# An antibody Fv against the SORL domain of desulfoferrodoxin

The target was the superoxide reductase-like (SORL) domain of a desulfoferrodoxin from Eubacteriales. The site combined an acidic loop with neighbouring strands and a stretch near the C-terminus.

Target sequence: MKRVKFYVCPDCGNILTATGGGELHCCGRKLEPLEARPADEDHAMTVQEIEEDWYITFPHPMRKEHFIRFAAYAATDRVLLVRLYPEQGSELRIPQLRGGGKLYLCCSRDGLFEIKL

Starting Fv, heavy and light variable domains: VH: EVQLQESGPSLVKPSQTLSLTCSVTGDSFKDFYVSWIRKFPGNKLEYMGYIDIKGLALYHPSLKSRISITRDTSKNQHYLQLSSVTTEDTATYYCANYNLDYWGEGTLVTVSA VL: DIVLTQSPATLSVTPGDSVSLSCRASQSLEKYVHWYQQKSHESPRLLIKYSDELESGIPSRFSGSGSGTDFTLSINSVETEDFGMYFCQQVESLIRTFGGGTKLEIK

Numbering runs sequentially along each chain, not by an antibody scheme; binder residues are marked heavy or light, and unmarked residues belong to the target. All structures and effects on binding came from computational prediction, and none was measured. Each trial was built on the running best, initially the starting Fv, and compared with it.

## The heavy chain around E41 and T46

Trial 1 combined heavy Y50E, L56M, Y98F and N99K. Heavy Y50 had hydrogen-bonded to T46 and the M45 backbone, and heavy L56 had rested on Q48 and T57. Heavy Y98 had lain against D40, E41 and A44, with heavy N99 bonded to the E41 backbone. The variant was predicted to bind far more weakly than the running best and was discarded. The Fv could not be placed reliably, leaving no new contacts to inspect and no single swap to blame.

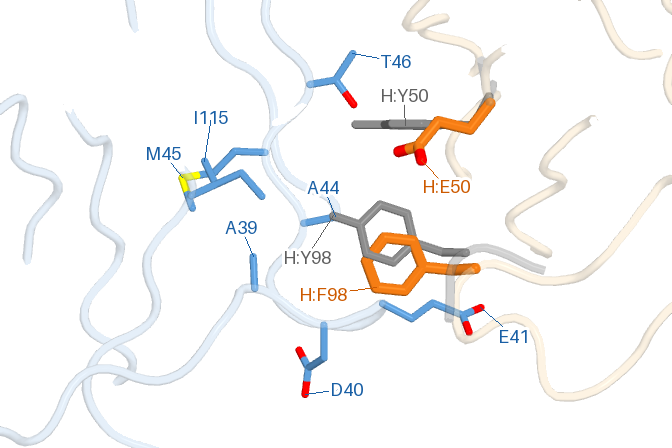
Heavy Y98F and Y50E overlaid on the earlier pose near D40, E41, A44 and T46, with old side chains gray, new ones orange and target residues blue. Only one of the repeated predictions is pictured each time, with dashes for its possible hydrogen bonds; a bond that most other predictions lack is treated as absent in the text.

Trial 2 made one swap, heavy Y33F, at a CDR-H1 ring that had packed against E41, A44 and P59. It seemed to help predicted binding and became the running best. The phenylalanine kept the same partners, so the contacts did not explain the gain. Possibly the hydroxyl had been costly to bury without a hydrogen bond to the target in return.

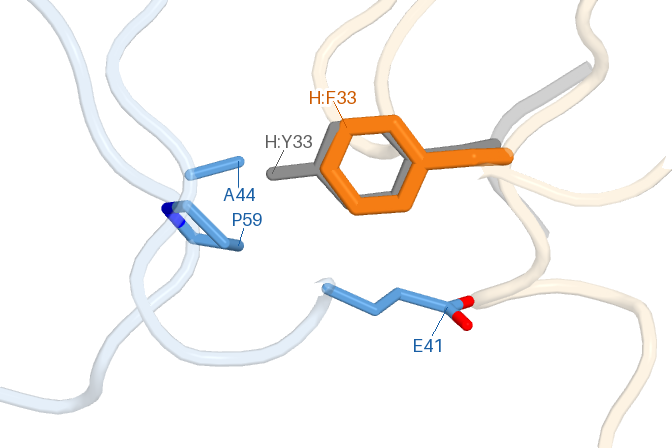
Heavy Y33F beside E41, A44 and P59.

Trial 3 brought together heavy Y50A, Y98D and N99T with light E30T. The heavy residues had held M45, T46 and the acidic loop, while light E30 had formed a salt bridge with R3 despite lying near the like-charged E114. The variant was classed as strongly affinity-lowering in the prediction and was dropped. No dependable pose emerged. An aspartate facing D40 and E41 may have been repelled, although the other swaps could also have been responsible.

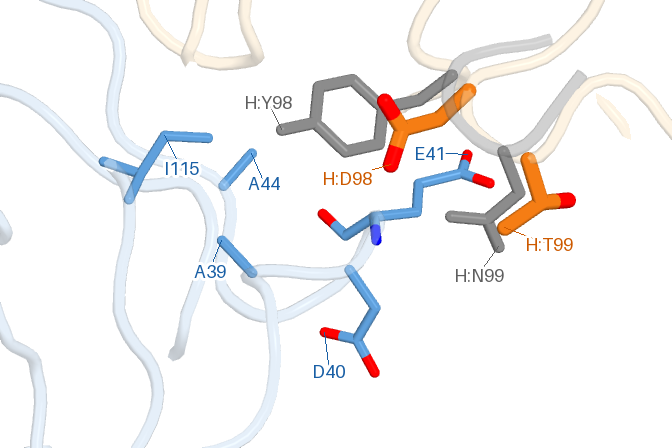
Heavy Y98D and N99T overlaid on the earlier pose near D40, E41 and A44.

## The light chain along P38 and K116

Trial 4 paired light Y50T with light L94I. The tyrosine had touched P38; the leucine had nestled against V47, I115 and L117 and shared a backbone hydrogen bond with K116. With these swaps, engagement of the target was expected to be enhanced, and both were carried forward. The new residues kept those contacts, and heavy N97 gained a hydrogen bond to E41. Isoleucine may have fitted the hydrophobic patch better, but the two swaps were never separated.

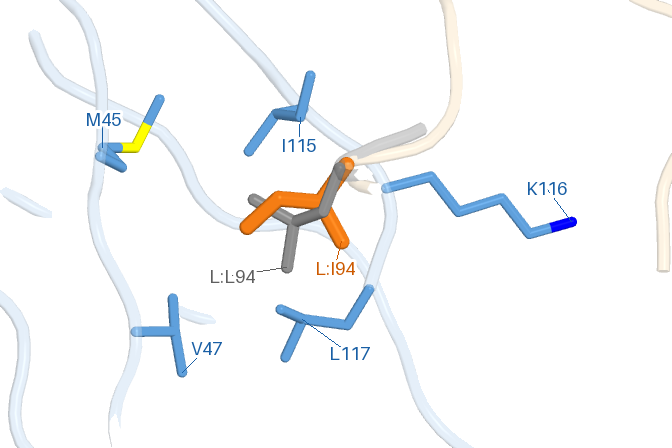
Light L94I among V47, I115, K116 and L117.

Trial 5 tested light Y32V and E92M. Light Y32 had packed against P38 and E114 and hydrogen-bonded to E114 and the A36 backbone. Light E92 had leaned on K116 and bonded to it backbone to backbone. This binder was computed to bind much more weakly than the running best and was set aside. Its position on the target was uncertain. Valine has neither the reach nor the hydroxyl of tyrosine, a plausible cause, though methionine also removed a negative charge near K102 and K116.

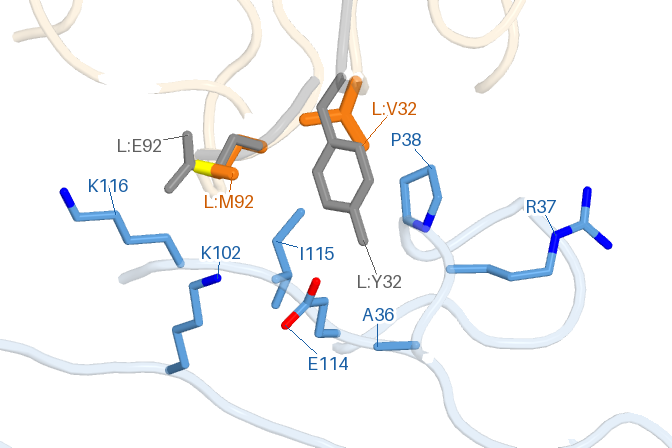
Light Y32V and E92M overlaid on the earlier pose near A36, P38, E114 and K116.

Trial 6 joined heavy A57I, at a residue whose backbone had bonded to Q48, with light Y32I, at the tyrosine spanning A36, P38 and E114. The pair appeared to hurt predicted binding severely and was not kept. The model settled on no credible complex. Losing light Y32 was the feature shared with trial 5, suggesting that a branched aliphatic side chain was a poor substitute there.

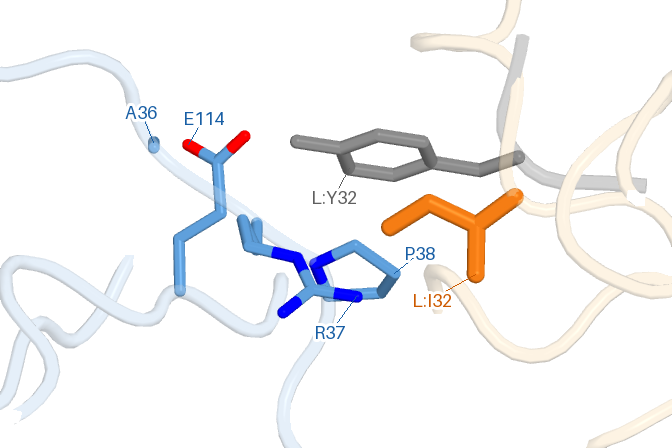
Light Y32I overlaid on the earlier pose near A36, P38 and E114.

## CDR-H2 and the acidic loop

Trial 7 combined heavy A57P and Y98F, altering the backbone partner of Q48 and the ring against D40, E41 and A44. The variant was rated affinity-lowering by the model, so the running best stood. Both new residues retained the old contacts, which left the decline unexplained. Proline may have strained CDR-H2, or the tyrosine hydroxyl may have suited the polar loop.

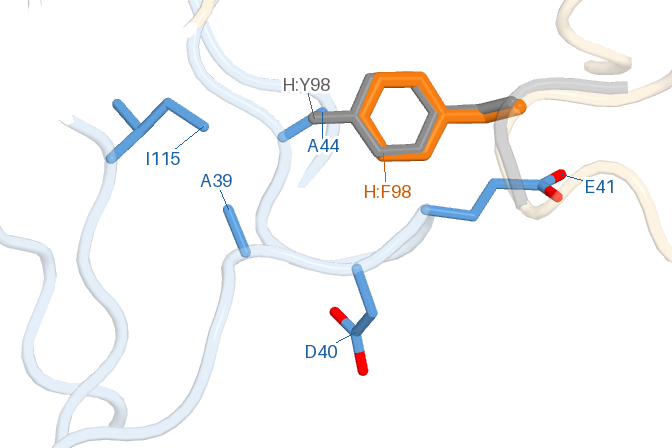
Heavy Y98F beside D40, E41 and A44.

Trial 8 introduced heavy I53R, A57T and L58V with light V91L. Heavy I53 had rested on P59, heavy A57 had bonded to Q48, heavy L58 had only grazed V47 and Q48, and light V91 had touched P38. Engagement was predicted to improve, and all four swaps entered the running best.

Heavy R53 stayed on P59 while forming salt bridges with E41 and D42, and heavy V58 packed against T46. Heavy T57 and light L91 kept their predecessors' contacts. Elsewhere, the bonds from heavy Y50 to M45 and heavy N97 to E41 disappeared, as did the contact of light I94 with L117. Charge pairing with the acidic loop was an attractive explanation, but the arginine's contribution was not isolated.

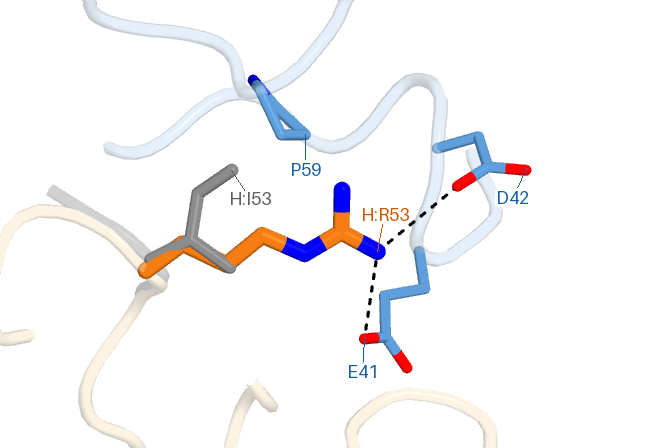
Heavy I53R beside E41, D42 and P59.

Trial 9 made heavy R53S and Y98L together with light Y32F and L91F. The heavy residues had engaged the acidic loop and P59; both light residues had packed on P38, with light Y32 also bonding to A36 and E114. The modelled binder bound far more weakly than the running best and was rejected. Heavy S53 lost the salt bridges and scarcely reached P59. Heavy L98 contacted only E41, partly through a backbone bond, and heavy N99 lost its own bond there. Both phenylalanines kept the packing, but light F32 made no hydrogen bonds. These scattered losses probably outweighed a new salt bridge from light E30 to K102.

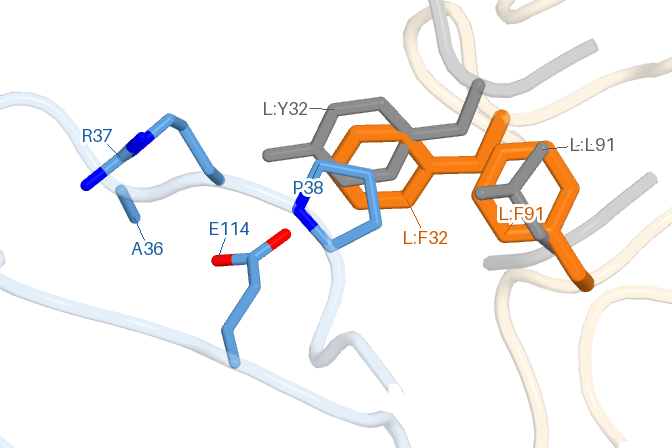
Light Y32F and L91F beside A36, P38 and E114.

Trial 10 paired heavy F33V, at the ring over E41, A44 and P59, with heavy T57H, at the backbone partner of Q48. The swaps seemed to damage predicted binding greatly and were abandoned. Heavy V33 touched E41 and bonded to it through the backbone, but no longer reached A44 or P59. Heavy H57 kept the Q48 bond, while heavy D52 gained a bond to T57 and heavy K54 lost one to S90. The missing ring probably mattered, though the histidine may have added to the cost.

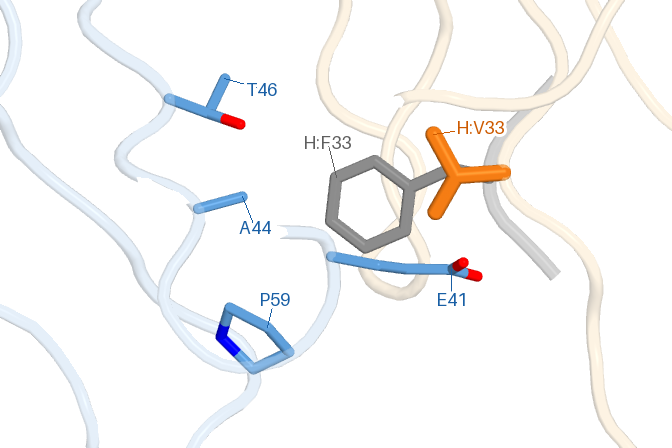
Heavy F33V near E41, A44 and P59.

## CDR-L3 and the aromatic contacts

Trial 11 tested light E92D and S93L. Light E92 by then formed a salt bridge with K102 alongside its K116 contacts, whereas light S93 only brushed I115 and K116. The variant was scored as lowering predicted affinity and was not retained. The shorter aspartate held K116 but lost K102, which paired with light E30 instead. Light L93 packed against K116, yet light Q27 and I94 both lost their hydrogen bonds to that lysine. The added packing apparently did not repay the disturbed polar network.

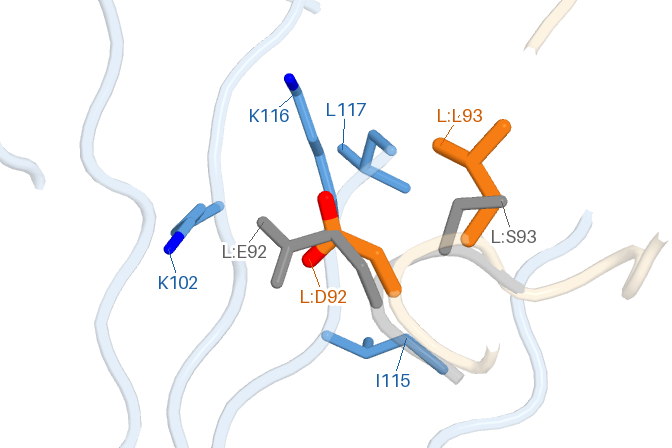
Light E92D and S93L near K102, I115 and K116.

Trial 12 combined heavy Y98M with light Y32E, L91W and E92R. The original residues had contacted, respectively, the acidic loop, the A36, P38 and E114 cluster, P38, and the lysines K102 and K116. Engagement was expected to be badly impaired, and the running best remained. No trustworthy binding mode was found. Glutamate near E114 and arginine near the lysines would both put like charges together, offering possible reasons among several.

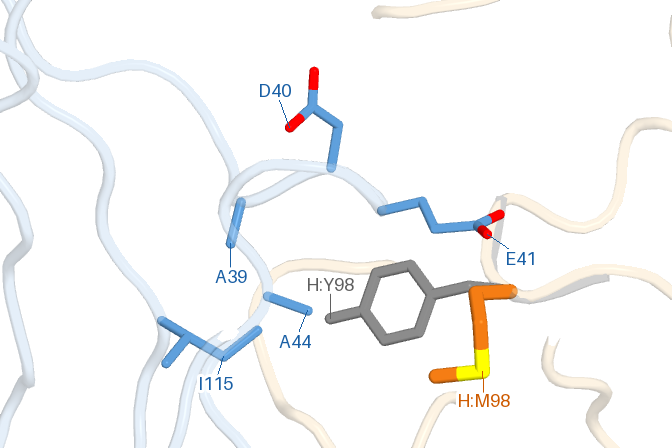
Heavy Y98M overlaid on the earlier pose near D40, E41 and A44.

Trial 13 made heavy F33S alone, replacing the ring that covered E41, A44 and P59. This binder was predicted to bind more weakly than the running best and was discarded. Serine made only a backbone hydrogen bond to E41, although heavy Y50 recovered its bond to M45. As a lone swap, it gave more direct evidence that the ring's packing was worth more than these polar gains.

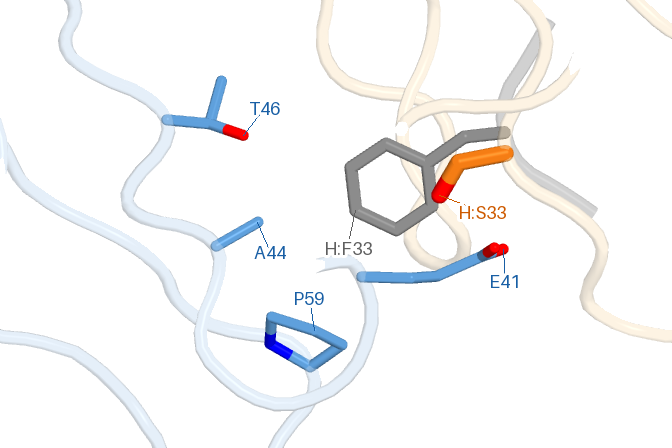
Heavy F33S near E41, A44 and P59.

Trial 14 joined heavy F33R with light Y32V, replacing the rings against P59 and P38, respectively. The combination looked very harmful to predicted binding and went no further. The complex could not be modelled with confidence. Any attraction between arginine and the acidic loop was evidently too little to offset the loss of both rings.

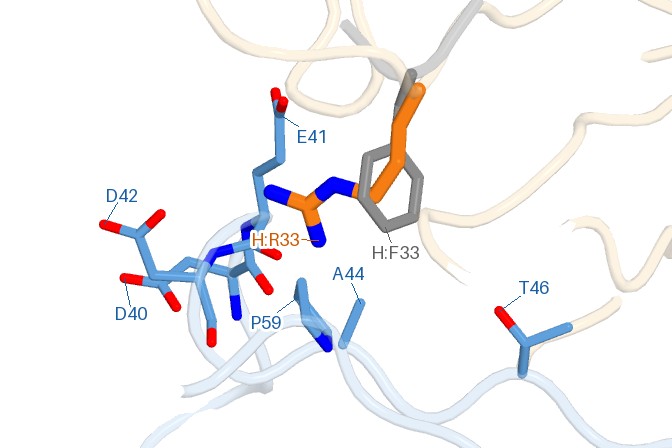
Heavy F33R overlaid on the earlier pose near E41, D42, A44 and P59.

## The T46 strand and its neighbours

Trial 15 paired heavy Y50T and V58N. Both original residues had met T46, the tyrosine by hydrogen bonding and the valine by packing. The model marked the variant as sharply affinity-lowering, and it was dropped. Heavy N58 kept the packing and added bonds to the backbones of M45 and V47, but heavy T50 had no stable contact with the target. Threonine was probably too short to deliver its hydroxyl to T46, although a cost from asparagine could not be excluded.

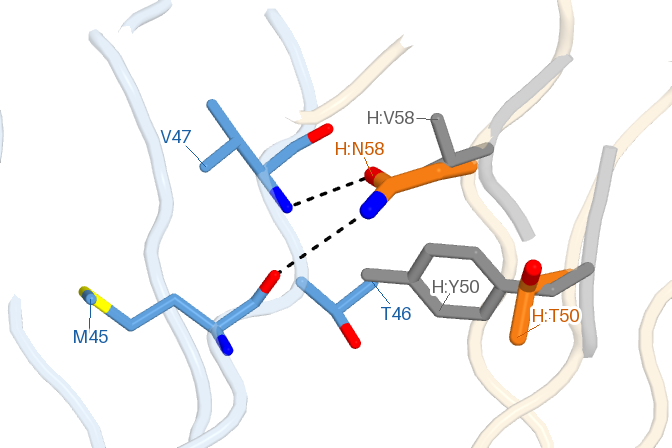
Heavy V58N and Y50T near M45, T46 and V47.

Trial 16 tested heavy D52N and R53K. The aspartate had packed against and bonded to T46, and the arginine had engaged E41, D42 and P59. Engagement was predicted to be roughly preserved, so the running best was unchanged. Heavy K53 kept P59 but lost the salt bridges. Heavy N52 held T46 and added a bond to T57, while heavy K54 and L56 gained packing on T57 and Q48, respectively. Either gains and losses cancelled, or the salt bridges contributed less than their appearance suggested.

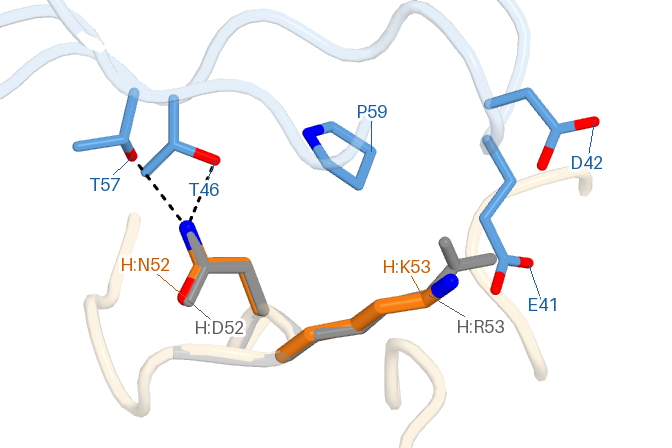
Heavy R53K and D52N near E41, D42, T46, T57 and P59.

Trial 17 combined heavy Y50S, K54H and N97Y with light E30G. Heavy Y50 had bonded to T46 and heavy K54 to the S90 backbone; heavy N97 had hardly touched E41, and light E30 had paired with R3. The computed binding was far weaker than that of the running best, and the swaps were rejected. No convincing placement was obtained. The result fitted the earlier trials that removed heavy Y50, but none of them changed it alone.

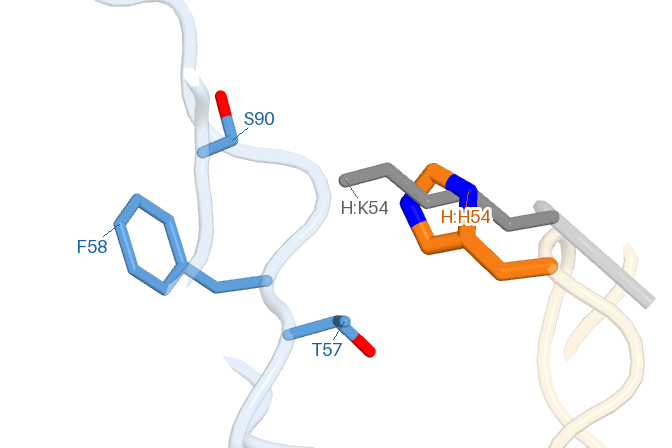
Heavy K54H overlaid on the earlier pose near T57, F58 and S90.

Trial 18 made the single swap heavy Y98W, at the ring against D40, E41 and A44. It appeared to weaken predicted binding and was not adopted. Tryptophan kept those partners and also reached A39 and I115, so lost contacts could not explain the result. The larger ring may have crowded the loop or lacked a benefit of the tyrosine hydroxyl.

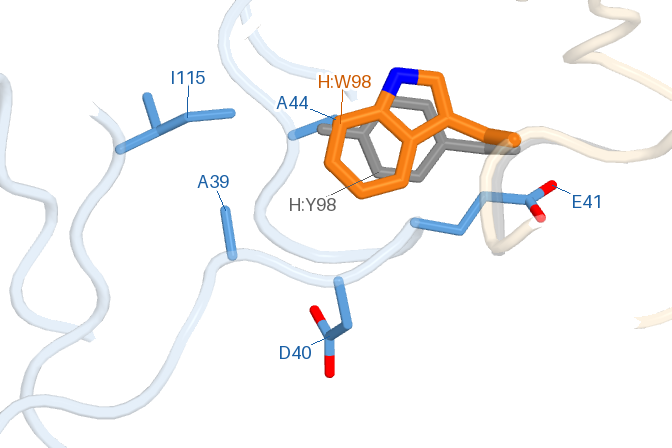
Heavy Y98W among A39, D40, E41, A44 and I115.

## The interface as a whole

The best design overall came from trial 8 and carried heavy Y33F, I53R, A57T and L58V with light Y50T, V91L and L94I. Its interface was modelled with confidence, and it was predicted to bind far better than the starting Fv.

Final sequences: VH: EVQLQESGPSLVKPSQTLSLTCSVTGDSFKDFFVSWIRKFPGNKLEYMGYIDRKGLTVYHPSLKSRISITRDTSKNQHYLQLSSVTTEDTATYYCANYNLDYWGEGTLVTVSA VL: DIVLTQSPATLSVTPGDSVSLSCRASQSLEKYVHWYQQKSHESPRLLIKTSDELESGIPSRFSGSGSGTDFTLSINSVETEDFGMYFCQQLESIIRTFGGGTKLEIK

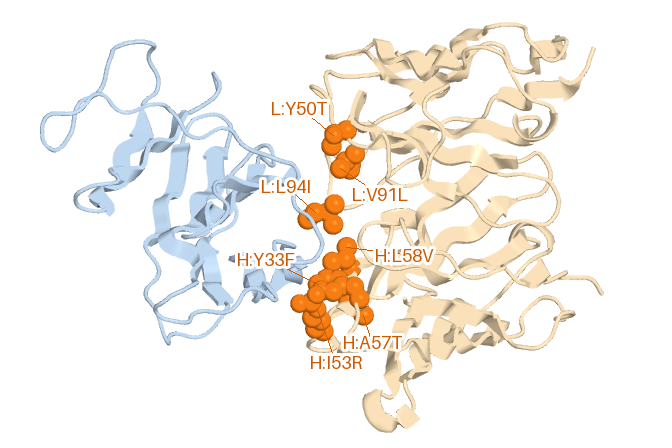
The whole final complex, with the target pale blue, the binder pale orange and side chains that differ from the start shown as orange spheres.

The predictions favored an interface built on aromatic side chains. Single swaps supported phenylalanine at heavy 33, over E41, A44 and P59, and tyrosine rather than tryptophan at heavy 98. Tyrosine also appeared preferable at heavy 50, reaching T46, and at light 32, spanning A36, P38 and E114. Every variant replacing either fared much worse, though always alongside other swaps.

Around these rings, the favored design placed aliphatic residues at light 91 against P38, light 94 against V47 and I115, and heavy 58 against T46. Glutamate at light 92 reached K102, and backbone bonds secured K116 and Q48. Arginine at heavy 53 complemented E41 and D42, although lysine was tolerated together with heavy D52N. The predictions argued against shrinking the central rings, placing like charges beside the acidic loop or the lysines, and disturbing the hydrogen bonds around K116 for the sake of extra packing.